# Notebook: an antibody Fv against a HicB-like antitoxin domain

The most distinctive feature of this site is a helix glutamate that the antibody meets from both sides: a heavy-chain serine hydrogen-bonds to it and a light-chain lysine forms a salt bridge with it. Around it lie a greasy patch and several polar helix residues. The target is the HicB-like antitoxin domain-containing protein from Candidatus Curtissbacteria. Every structure and every verdict below is computed; none is an experimental result.

Target sequence: MLPKISLKDKYKLPDKLKVLIIKSKSGGLTAKLVDYPGCITHAQSMGELIENLNDAVLTYFEVPRNEAVMADFVYAPTQPTLRLKIKPKEKPNIFVPVFPTYSHA

Starting antibody, heavy chain (HC) then light chain (LC): VH: QVQLQQSGAELVKPGASVKLSCKASGYTSTRYLMNWVRQRPEQGLEWIGWISPGSGVTQYNEKFKGKATLTTDTSSSTAYMQLSRLTSEDSAVYFCARSFLLSALDYWGQGTLVTVSA VL: DIVMTQSPATLSVTPGDRVSLSCRASQSLDAILHWYQQKSHESPRLLIKYVAFHDSGIPSRFSGSGSGSDFTLSINSVEPEDVGVYYCQNYSNNRRTFGAGTKLELK

In silico complex, binder last:
């Protein structure tokens, strides 16, 4: 029986995401991936944006829904919310995969 | 508005089965997992499992394998949990709750009380 | 399996107090830790996801912090409406694990 391959490795998902976050005039947030121009999403809050971004990444890399639900990681920002930059032309925010696996004592 | 509406209270005898429902509205149900959580009297929360409405994929807490069976009806946006071979230990409030993958349980149903009485 | 240990079991406070509720994991965790509030006769309510990020509409007096195996929910100035039980919850190894809860009550 072959060992299982992480979803990230199977679909060659990126090791980090460079995310531009833009506040719309309507009050919402838009996230755009610098290195993947068609990967864009919207949300009304930062917490929602993180979830929508992860869904957008899985869709962009064509991960089938039945495999996506088995994901063992989530892309999350490397810093707390207060350091996320919300402006056009600012440096992008860095999101990295977070793997919620057991850590051996 | 996101809403999870659960079926009404159940009073059942030991050995019986019961099927609880959770109707989702206000969002695209196939994008989210539906989780089920048990809360026995004066006890905390226990995660039972989740189901993906679009794919039908499930994941169970090992403790509840053989006890709980999760299904969905995507046409009615309703998730179901069947509890089998009930004992008094199964008397509890059962919640449905939505999640995006690994994320938090962001919306919860009102809970369904199941009472198993001899 | 991961065990989530919350302390104290019960916390009696006066309105206006700053309080901290502890959640300790039996193993070092990544940032997949969430906090919920459950008031009497209600469903749980999401407060904070991913250690530190507020859910929509959550008052700023709630904050989360921590890393590794030690996590904290802080309430900067407790209000009477904050009475309830607070649960931490981890997702790992395809399982959701809740702590036993901390009951917050007023003196």
């Amino acid at each position: 029986m072959l060992p299982k391959i992480s979803l990230k490795d199977k679909y060659k998902l990126p090791d980090k995401l460079k995310v531009l976050i833009i506040k719309s005039k309507s009050g919402g947030l838009t996230a755009k991936l610098v290195d993947y121009p068609g990967c864009i999403t919207h949300a009304q809050s930062m917490g929602e944006l993180i979830e929508n971004l992860n869904d957008a990444v899985l869709t962009y890399f064509e991960v089938p829904r039945n495999e996506a639900v088995m994901a063992d990681f989530v892309y999350a920002p490397t810093q707390p919310t207060l350091r996320l930059k919300i402006k056009p032309k600012e440096k992008p925010n860095i999101f990295v995969p977070v793997f919620p696996t057991y850590s051996h004592a | 508005q996101v809403q999870l509406q659960q079926s009404g209270a159940e009073l059942v005898k030991p050995g019986a089965s019961v099927k609880l429902s959770c109707k989702a509205s206000g969002y695209t149900s196939t994008r989210y997992l539906m989780n089920w959580v048990r809360q026995r009297p004066e006890q905390g929360l226990e995660w039972i499992g989740w189901i993906s409405p679009g794919s039908g994929v499930t994941q169970y807490n090992e403790k509840f394998k053989g006890k709980a069976t999760l299904t969905t009806d995507t046409s009615s946006s309703t998730a179901y949990m069947q509890l089998s071979r009930l004992t008094s230990e199964d008397s509890a409030v059962y919640f449905c709750a939505r999640s995006f993958l690994l994320s938090a349980l962001d919306y919860w149903g009102q809970g369904t009380l199941v009472t198993v009485s001899a | 399996d991961i065990v989530m240990t919350q302390s104290p079991a019960t916390l009696s406070v006066t309105p206006g107090d700053r309080v901290s509720l502890s959640c300790r994991a039996s193993q070092s965790l990544d940032a997949i830790l969430h906090w919920y509030q459950q008031k009497s006769h209600e469903s749980p309510r999401l407060l904070i996801k991913y250690v530190a990020f507020h859910d929509s509409g959550i008052p700023s007096r709630f904050s989360g912090s921590g890393s590794g195996s030690d996590f904290t929910l802080s309430i900067n100035s407790v209000e009477p409406e904050d009475v309830g039980v607070y649960y931490c919850q981890n997702y790992s190894n395809n399982r959701r694990t809740f702590g036993a809860g901390t009951k917050l009550e007023l003196k």

Numbering runs sequentially along each chain. The glutamate is target Glu51, held by HC Ser103 and LC Lys49. Each candidate is built on the incumbent, the best design so far.

## LC tyrosine 50 to lysine

This mutation in the second light-chain loop is expected to hurt badly, so the incumbent stays. Tyr50 packs against target Ile50 and Val74, and the model finds no dependable placement for the lysine. A likely reason is that a charged side chain is a poor substitute for an aromatic ring beside two hydrophobic residues.

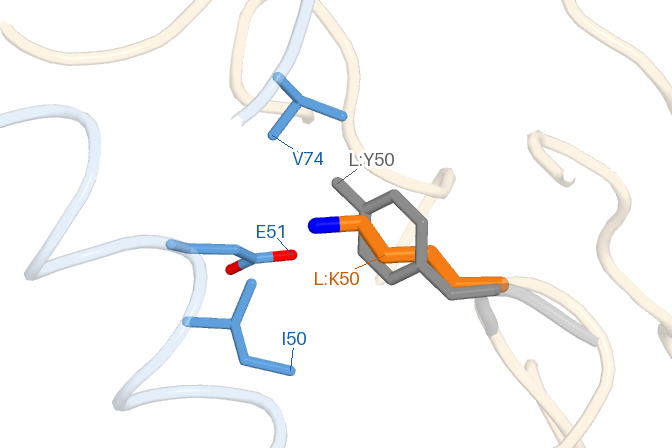
LC tyrosine 50 to lysine, laid onto the earlier design's pose, with the old side chain gray, the new one orange and target Ile50, Glu51 and Val74 blue. Each close-up shows one of several predicted models, with close polar atoms joined by dashes; some don't hold up in repeat predictions, and the text doesn't count them.

## HC serine 103 to tyrosine

The candidate is expected to hurt, and the incumbent is kept. Ser103, in the third heavy-chain loop, packs on target Glu51 and hydrogen-bonds to it. With tyrosine there, the pose is no longer reliable. Perhaps the space beside Glu51 suits a small side chain better than a bulky ring.

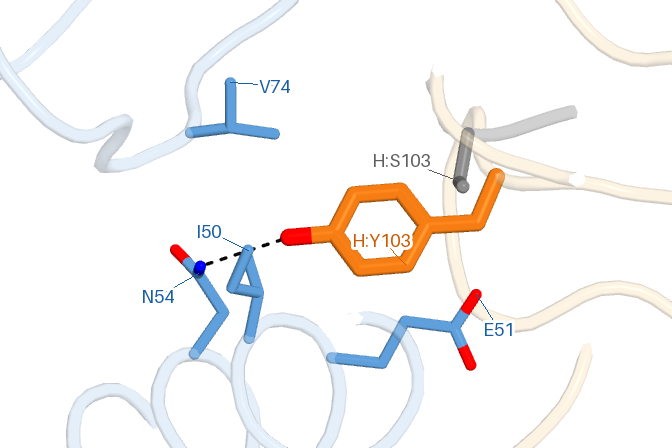
HC serine 103 to tyrosine, with target Ile50, Glu51, Asn54 and Val74.

## LC phenylalanine 53 to histidine

Here the model expects serious harm, and the mutation is dropped. Phe53, in the second light-chain loop, packs on target Ile50, Pro77, Pro80 and Thr81; histidine gets no trustworthy pose. Histidine is also a ring, but a more polar one, which probably fits this mostly greasy pocket less well.

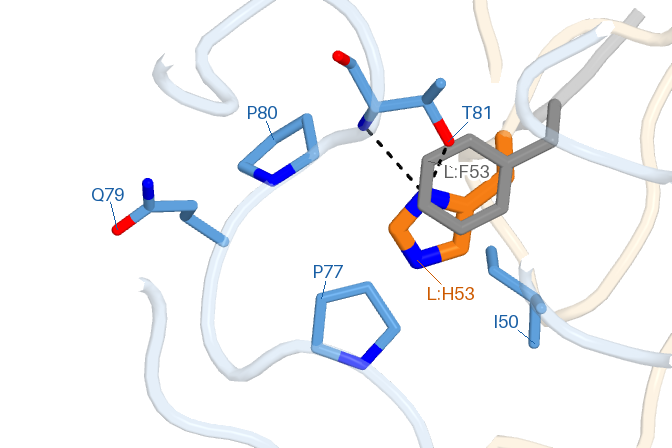
LC phenylalanine 53 to histidine, with target Ile50, Pro77, Gln79, Pro80 and Thr81.

## HC serine 55 to asparagine

This one is expected neither to help nor to hurt, so the incumbent stands. Ser55, in the second heavy-chain loop, packs on target Asn66. Asparagine makes only light contact with Asn66 and Val69. One polar side chain replaces another, which may be why little changes.

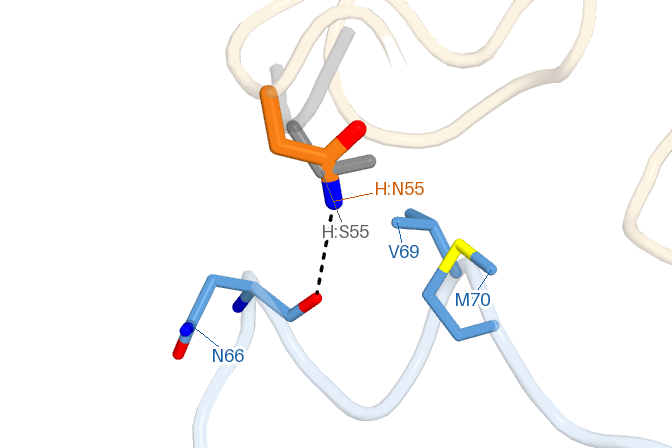
HC serine 55 to asparagine, the old binder laid onto the new pose, with target Asn66, Val69 and Met70.

## HC serine 55 to aspartate, HC leucine 102 to threonine, LC serine 28 to arginine

Together these three mutations are expected to make no real difference, and none is carried forward. Asp55 still packs on target Asn66. Thr102 only grazes Ala71, Phe73 and Val74, where Leu102 packed on Phe73, Val74 and Pro100. Arg28, replacing a serine without steady contacts, lightly meets Pro100, Tyr102 and His104. Elsewhere, HC Gln59 gains packing on Met70 while LC Asn93 loses Tyr102. Gains and losses may cancel, but the individual effects can't be separated.

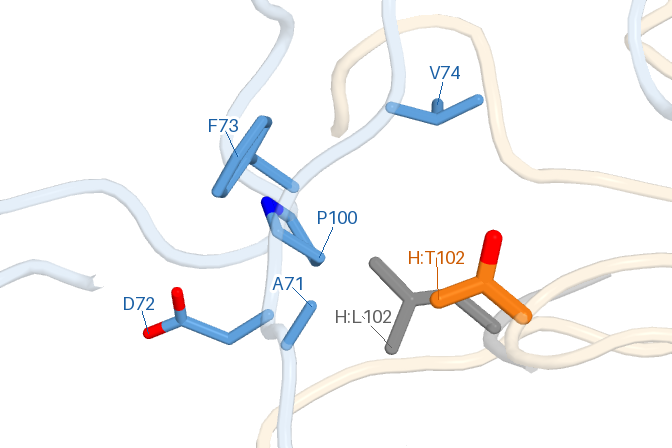
HC leucine 102 to threonine, with target Ala71, Asp72, Phe73, Val74 and Pro100.

## LC tyrosine 91 to asparagine

Again the prediction is level, and the incumbent remains. Tyr91, in the third light-chain loop, has only a slight contact with target Pro100, and so does asparagine. HC Leu102 loses its packing on Pro100, with no visible penalty. A side chain this marginal probably has little to lose.

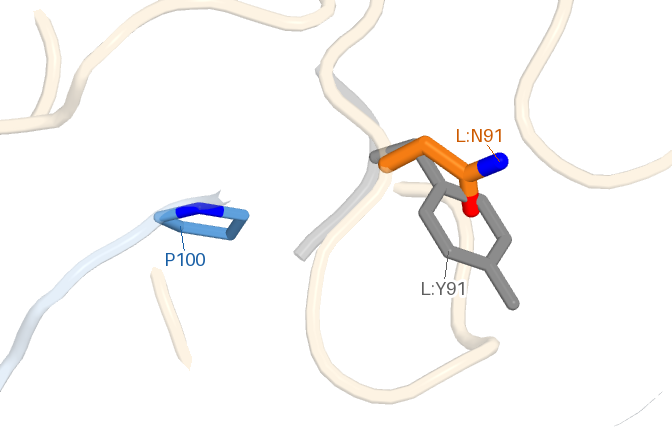
LC tyrosine 91 to asparagine, with target Pro100.

## HC serine 103 to arginine

Arginine at this position is expected to hurt, and the incumbent holds. It would bring positive charge towards the negative target Glu51, yet the model settles on no firm pose, and the serine's hydrogen bond and packing can't be assumed to survive. As with tyrosine, size is the plausible problem.

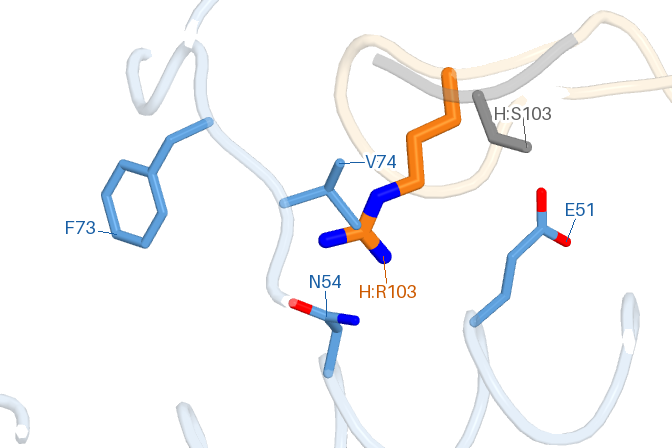
HC serine 103 to arginine, with target Glu51, Asn54, Phe73 and Val74.

## HC leucine 33 to tyrosine

This mutation is expected to help greatly and becomes the new incumbent. Leu33, in the first heavy-chain loop, packs on target Val69. Tyr33 keeps that packing and adds a hydrogen bond to Asn66. The pose shifts: HC Ser55 now hydrogen-bonds to Asn66 and HC Leu101 packs on Asp55, while HC Phe100 leaves Asn54 and HC Leu102 leaves Pro100. Tyrosine plausibly suits this spot because it offers a ring to the valine and a polar group to the asparagine.

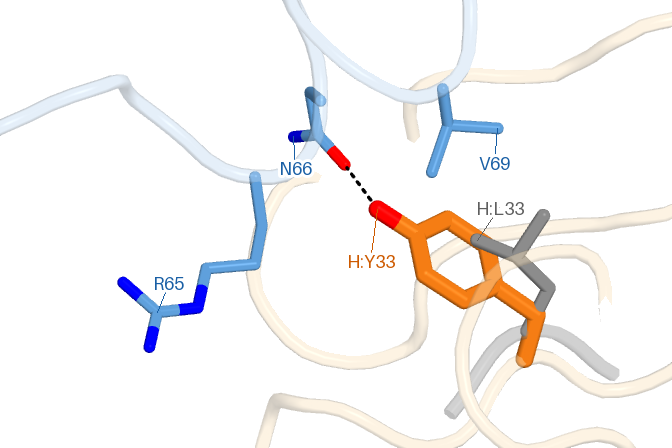
HC leucine 33 to tyrosine, with target Arg65, Asn66 and Val69.

## HC threonine 58 to isoleucine, LC phenylalanine 53 to leucine, LC histidine 54 to leucine

The combination is expected to hurt severely, so all three mutations are discarded. In the incumbent, Phe53 packs on target Met46, Gly47, Ile50, Leu82 and Leu84; HC Thr58 and LC His54 only brush Met70 and Ser45. None of the replacements is placed with confidence. Losing the broad phenylalanine ring could be the main cost, though no candidate here tests it alone.

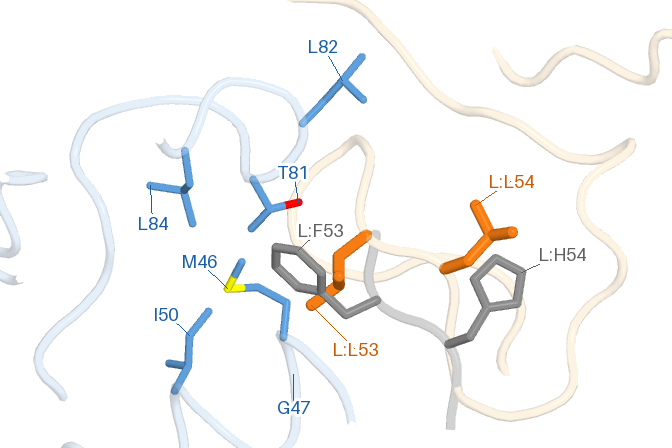
LC phenylalanine 53 to leucine and LC histidine 54 to leucine, with target Met46, Gly47, Ile50, Thr81, Leu82 and Leu84.

## HC leucine 102 to asparagine

The candidate is expected to help and replaces the incumbent, keeping Tyr33. Leu102, in the third heavy-chain loop, packs on target Val69, Asp72 and Phe73. Asn102 still packs on Val69, and its side chain hydrogen-bonds to the backbone of Phe73. LC Tyr91 also gains a hydrogen bond to the backbone of Val69, and LC Asn94 packs on Met70. The likely benefit is polarity: asparagine can pair with exposed backbone where leucine can't.

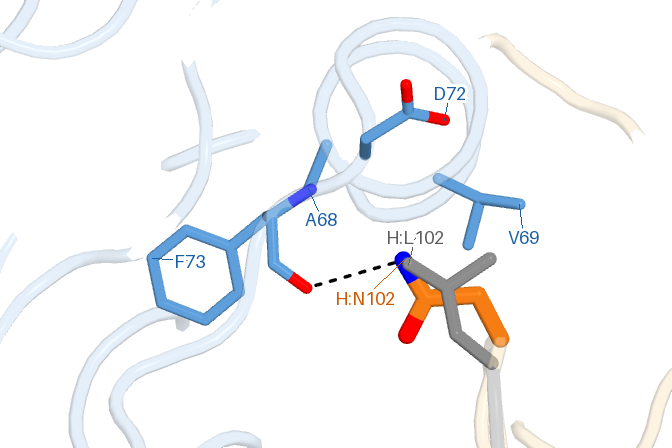
HC leucine 102 to asparagine, with target Ala68, Val69, Asp72 and Phe73.

## HC asparagine 102 to lysine

Lysine in the same place is expected to hurt badly, and asparagine stays. The packing on target Val69 and the hydrogen bond to Phe73's backbone give way to a pose the model can't fix. Lysine is polar too, so its extra length and charge are the likelier trouble.

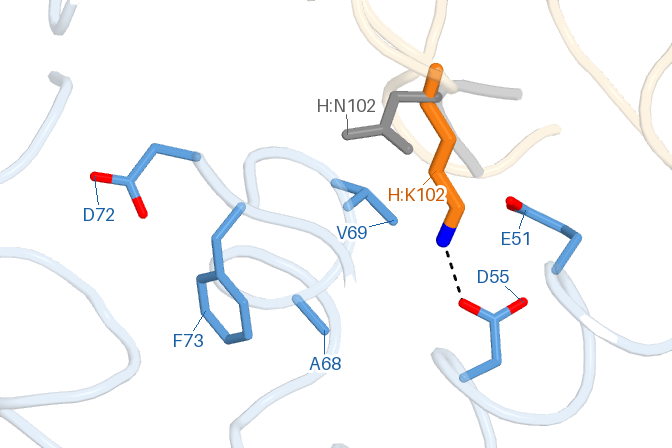
HC asparagine 102 to lysine, with target Glu51, Asp55, Ala68, Val69, Asp72 and Phe73.

## HC arginine 31 to serine, LC isoleucine 32 to phenylalanine, LC asparagine 93 to histidine

As a set, these are expected to hurt, and the incumbent is unchanged. Arg31 forms a salt bridge with target Asp55; Ser31 hydrogen-bonds to Asp55 and Arg65 instead. Phe32 keeps Val74 and Val98 and adds Phe99 and Pro100. His93 packs on Tyr102, but the backbone hydrogen bond from Asn93 to Asp72 is gone. The pose shifts, and HC Tyr33 trades the backbone of Asn66 for that of Arg65. Losing the charge pair with Asp55 may matter, but the blame can't be assigned.

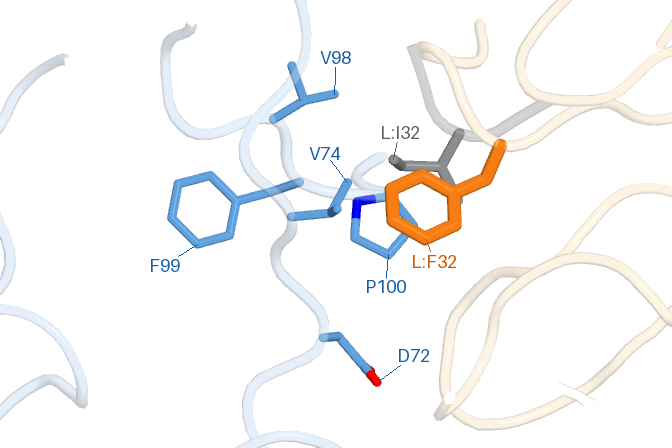
LC isoleucine 32 to phenylalanine, with target Asp72, Val74, Val98, Phe99 and Pro100.

## HC arginine 31 to tyrosine, HC leucine 101 to isoleucine, LC phenylalanine 53 to leucine

Large harm is expected from this trio, and none of it is kept. Arg31 pairs with target Asp55, Leu101 packs on Asp55, Arg65 and Val69, and Phe53 covers Met46, Ile50, Pro77, Pro80 and Leu82. No replacement has a dependable pose. Tyrosine can't supply arginine's positive charge, a possible factor among three that remain entangled.

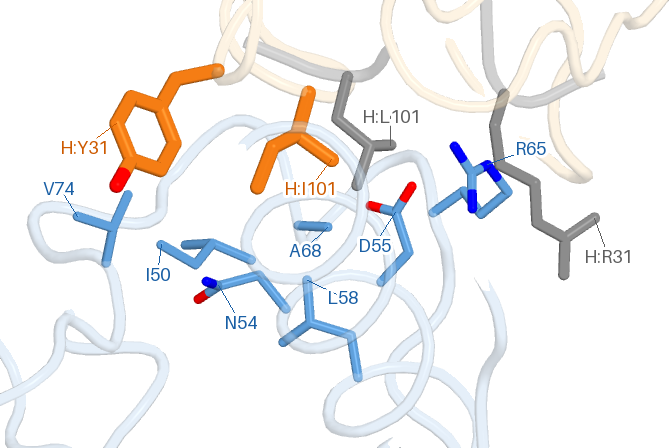
HC leucine 101 to isoleucine and HC arginine 31 to tyrosine, with target Ile50, Asn54, Asp55, Leu58, Arg65, Ala68 and Val74.

## HC phenylalanine 100 to tyrosine

This mutation is expected to hurt badly, and phenylalanine stays. Locally it looks attractive: Tyr100 keeps the packing on target Glu51 and Asp55 and adds hydrogen bonds to Asp55. But the pose shifts, HC Tyr33 loses its hydrogen bonds to Asn66, and HC Leu101 leaves Asp55. Those losses may contribute, though the contacts don't fully explain so large a drop.

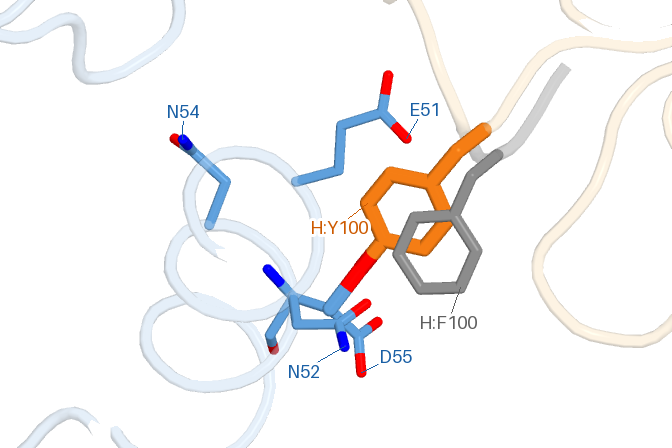
HC phenylalanine 100 to tyrosine, with target Glu51, Asn52, Asn54 and Asp55.

## HC serine 103 to aspartate

Aspartate is expected to hurt severely, leaving the incumbent in place. The serine's hydrogen bond to target Glu51 is replaced by two negative charges side by side, and their repulsion is a reasonable explanation. The pose shifts, HC Tyr33 loses Asn66, and HC Trp50 loses its packing on Met70. A new hydrogen bond from HC Tyr32 to Glu51 doesn't make up for this.

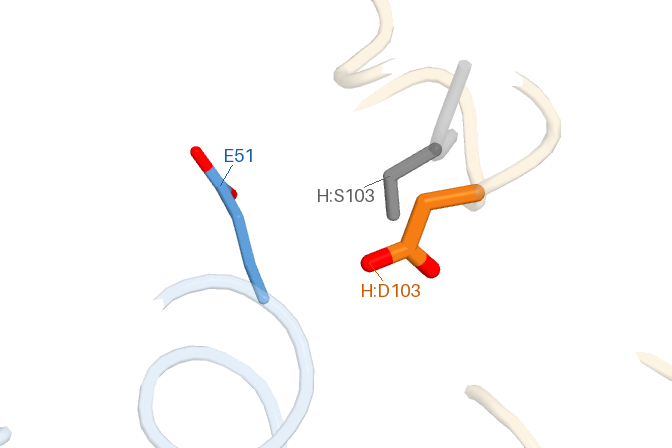
HC serine 103 to aspartate, with target Glu51.

## LC serine 92 to valine, LC asparagine 93 to lysine, LC arginine 95 to proline

These three mutations in the third light-chain loop are together expected to help, and all are carried forward. Val92 lightly touches target Asp72 and Val98. Lys93 only grazes Asp72, without Asn93's backbone hydrogen bond, and position 95 has no steady contact before or after. HC Gln59 gains packing on Met70 and a hydrogen bond to its backbone, while LC Tyr91 and Asn94 lose hydrogen bonds. Lysine's charge near Asp72 may help, but the contacts don't settle the cause.

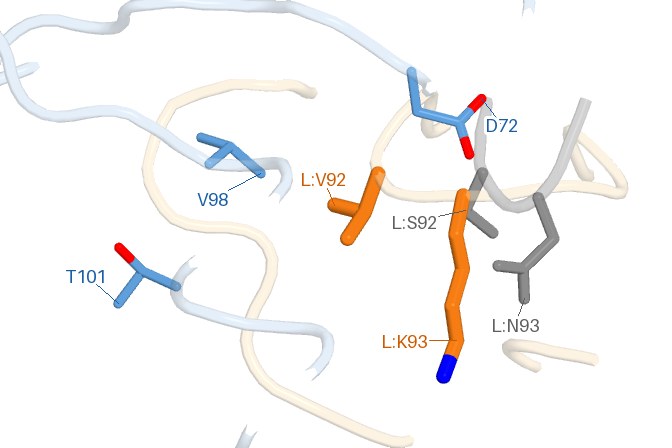
LC asparagine 93 to lysine and LC serine 92 to valine, with target Asp72, Val98 and Thr101.

## The design that stands

The last incumbent is the overall best, and is predicted to be far better than the start. It carries HC Tyr33 and Asn102 with LC Val92, Lys93 and Pro95.

Final antibody, HC then LC: VH: QVQLQQSGAELVKPGASVKLSCKASGYTSTRYYMNWVRQRPEQGLEWIGWISPGSGVTQYNEKFKGKATLTTDTSSSTAYMQLSRLTSEDSAVYFCARSFLNSALDYWGQGTLVTVSA VL: DIVMTQSPATLSVTPGDRVSLSCRASQSLDAILHWYQQKSHESPRLLIKYVAFHDSGIPSRFSGSGSGSDFTLSINSVEPEDVGVYYCQNYVKNPRTFGAGTKLELK

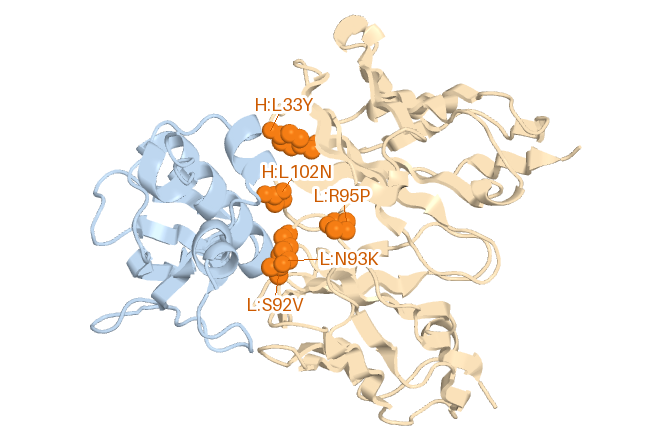
The whole final complex, target pale blue and binder pale orange, with the side chains that differ from the start as orange spheres.

## What this target wants from a binder

The predictions favor a heavy chain that reads the helix precisely. Position 33 wants tyrosine, to pack on target Val69 and hydrogen-bond to Asn66. Position 102 favors asparagine, which reaches Phe73's backbone; lysine is one to avoid. Beside Glu51, position 103 wants a small, uncharged serine: tyrosine, arginine and aspartate are all expected to hurt. Position 100 favors phenylalanine over tyrosine, for reasons only partly clear. Arginine 31, paired with Asp55, looks worth keeping, though it was changed only alongside other residues.

On the light chain, aromatic side chains suit the greasy surface: tyrosine at 50 rather than lysine, and phenylalanine at 53 rather than histidine. Leucine at 53 appears only in harmful combinations, so its own effect is open. The valine, lysine and proline at 92, 93 and 95 are favored as a group, with no single one proven. Position 55 of the heavy chain tolerated changes before Tyr33 arrived, but its serine now hydrogen-bonds to Asn66, so that tolerance may not last.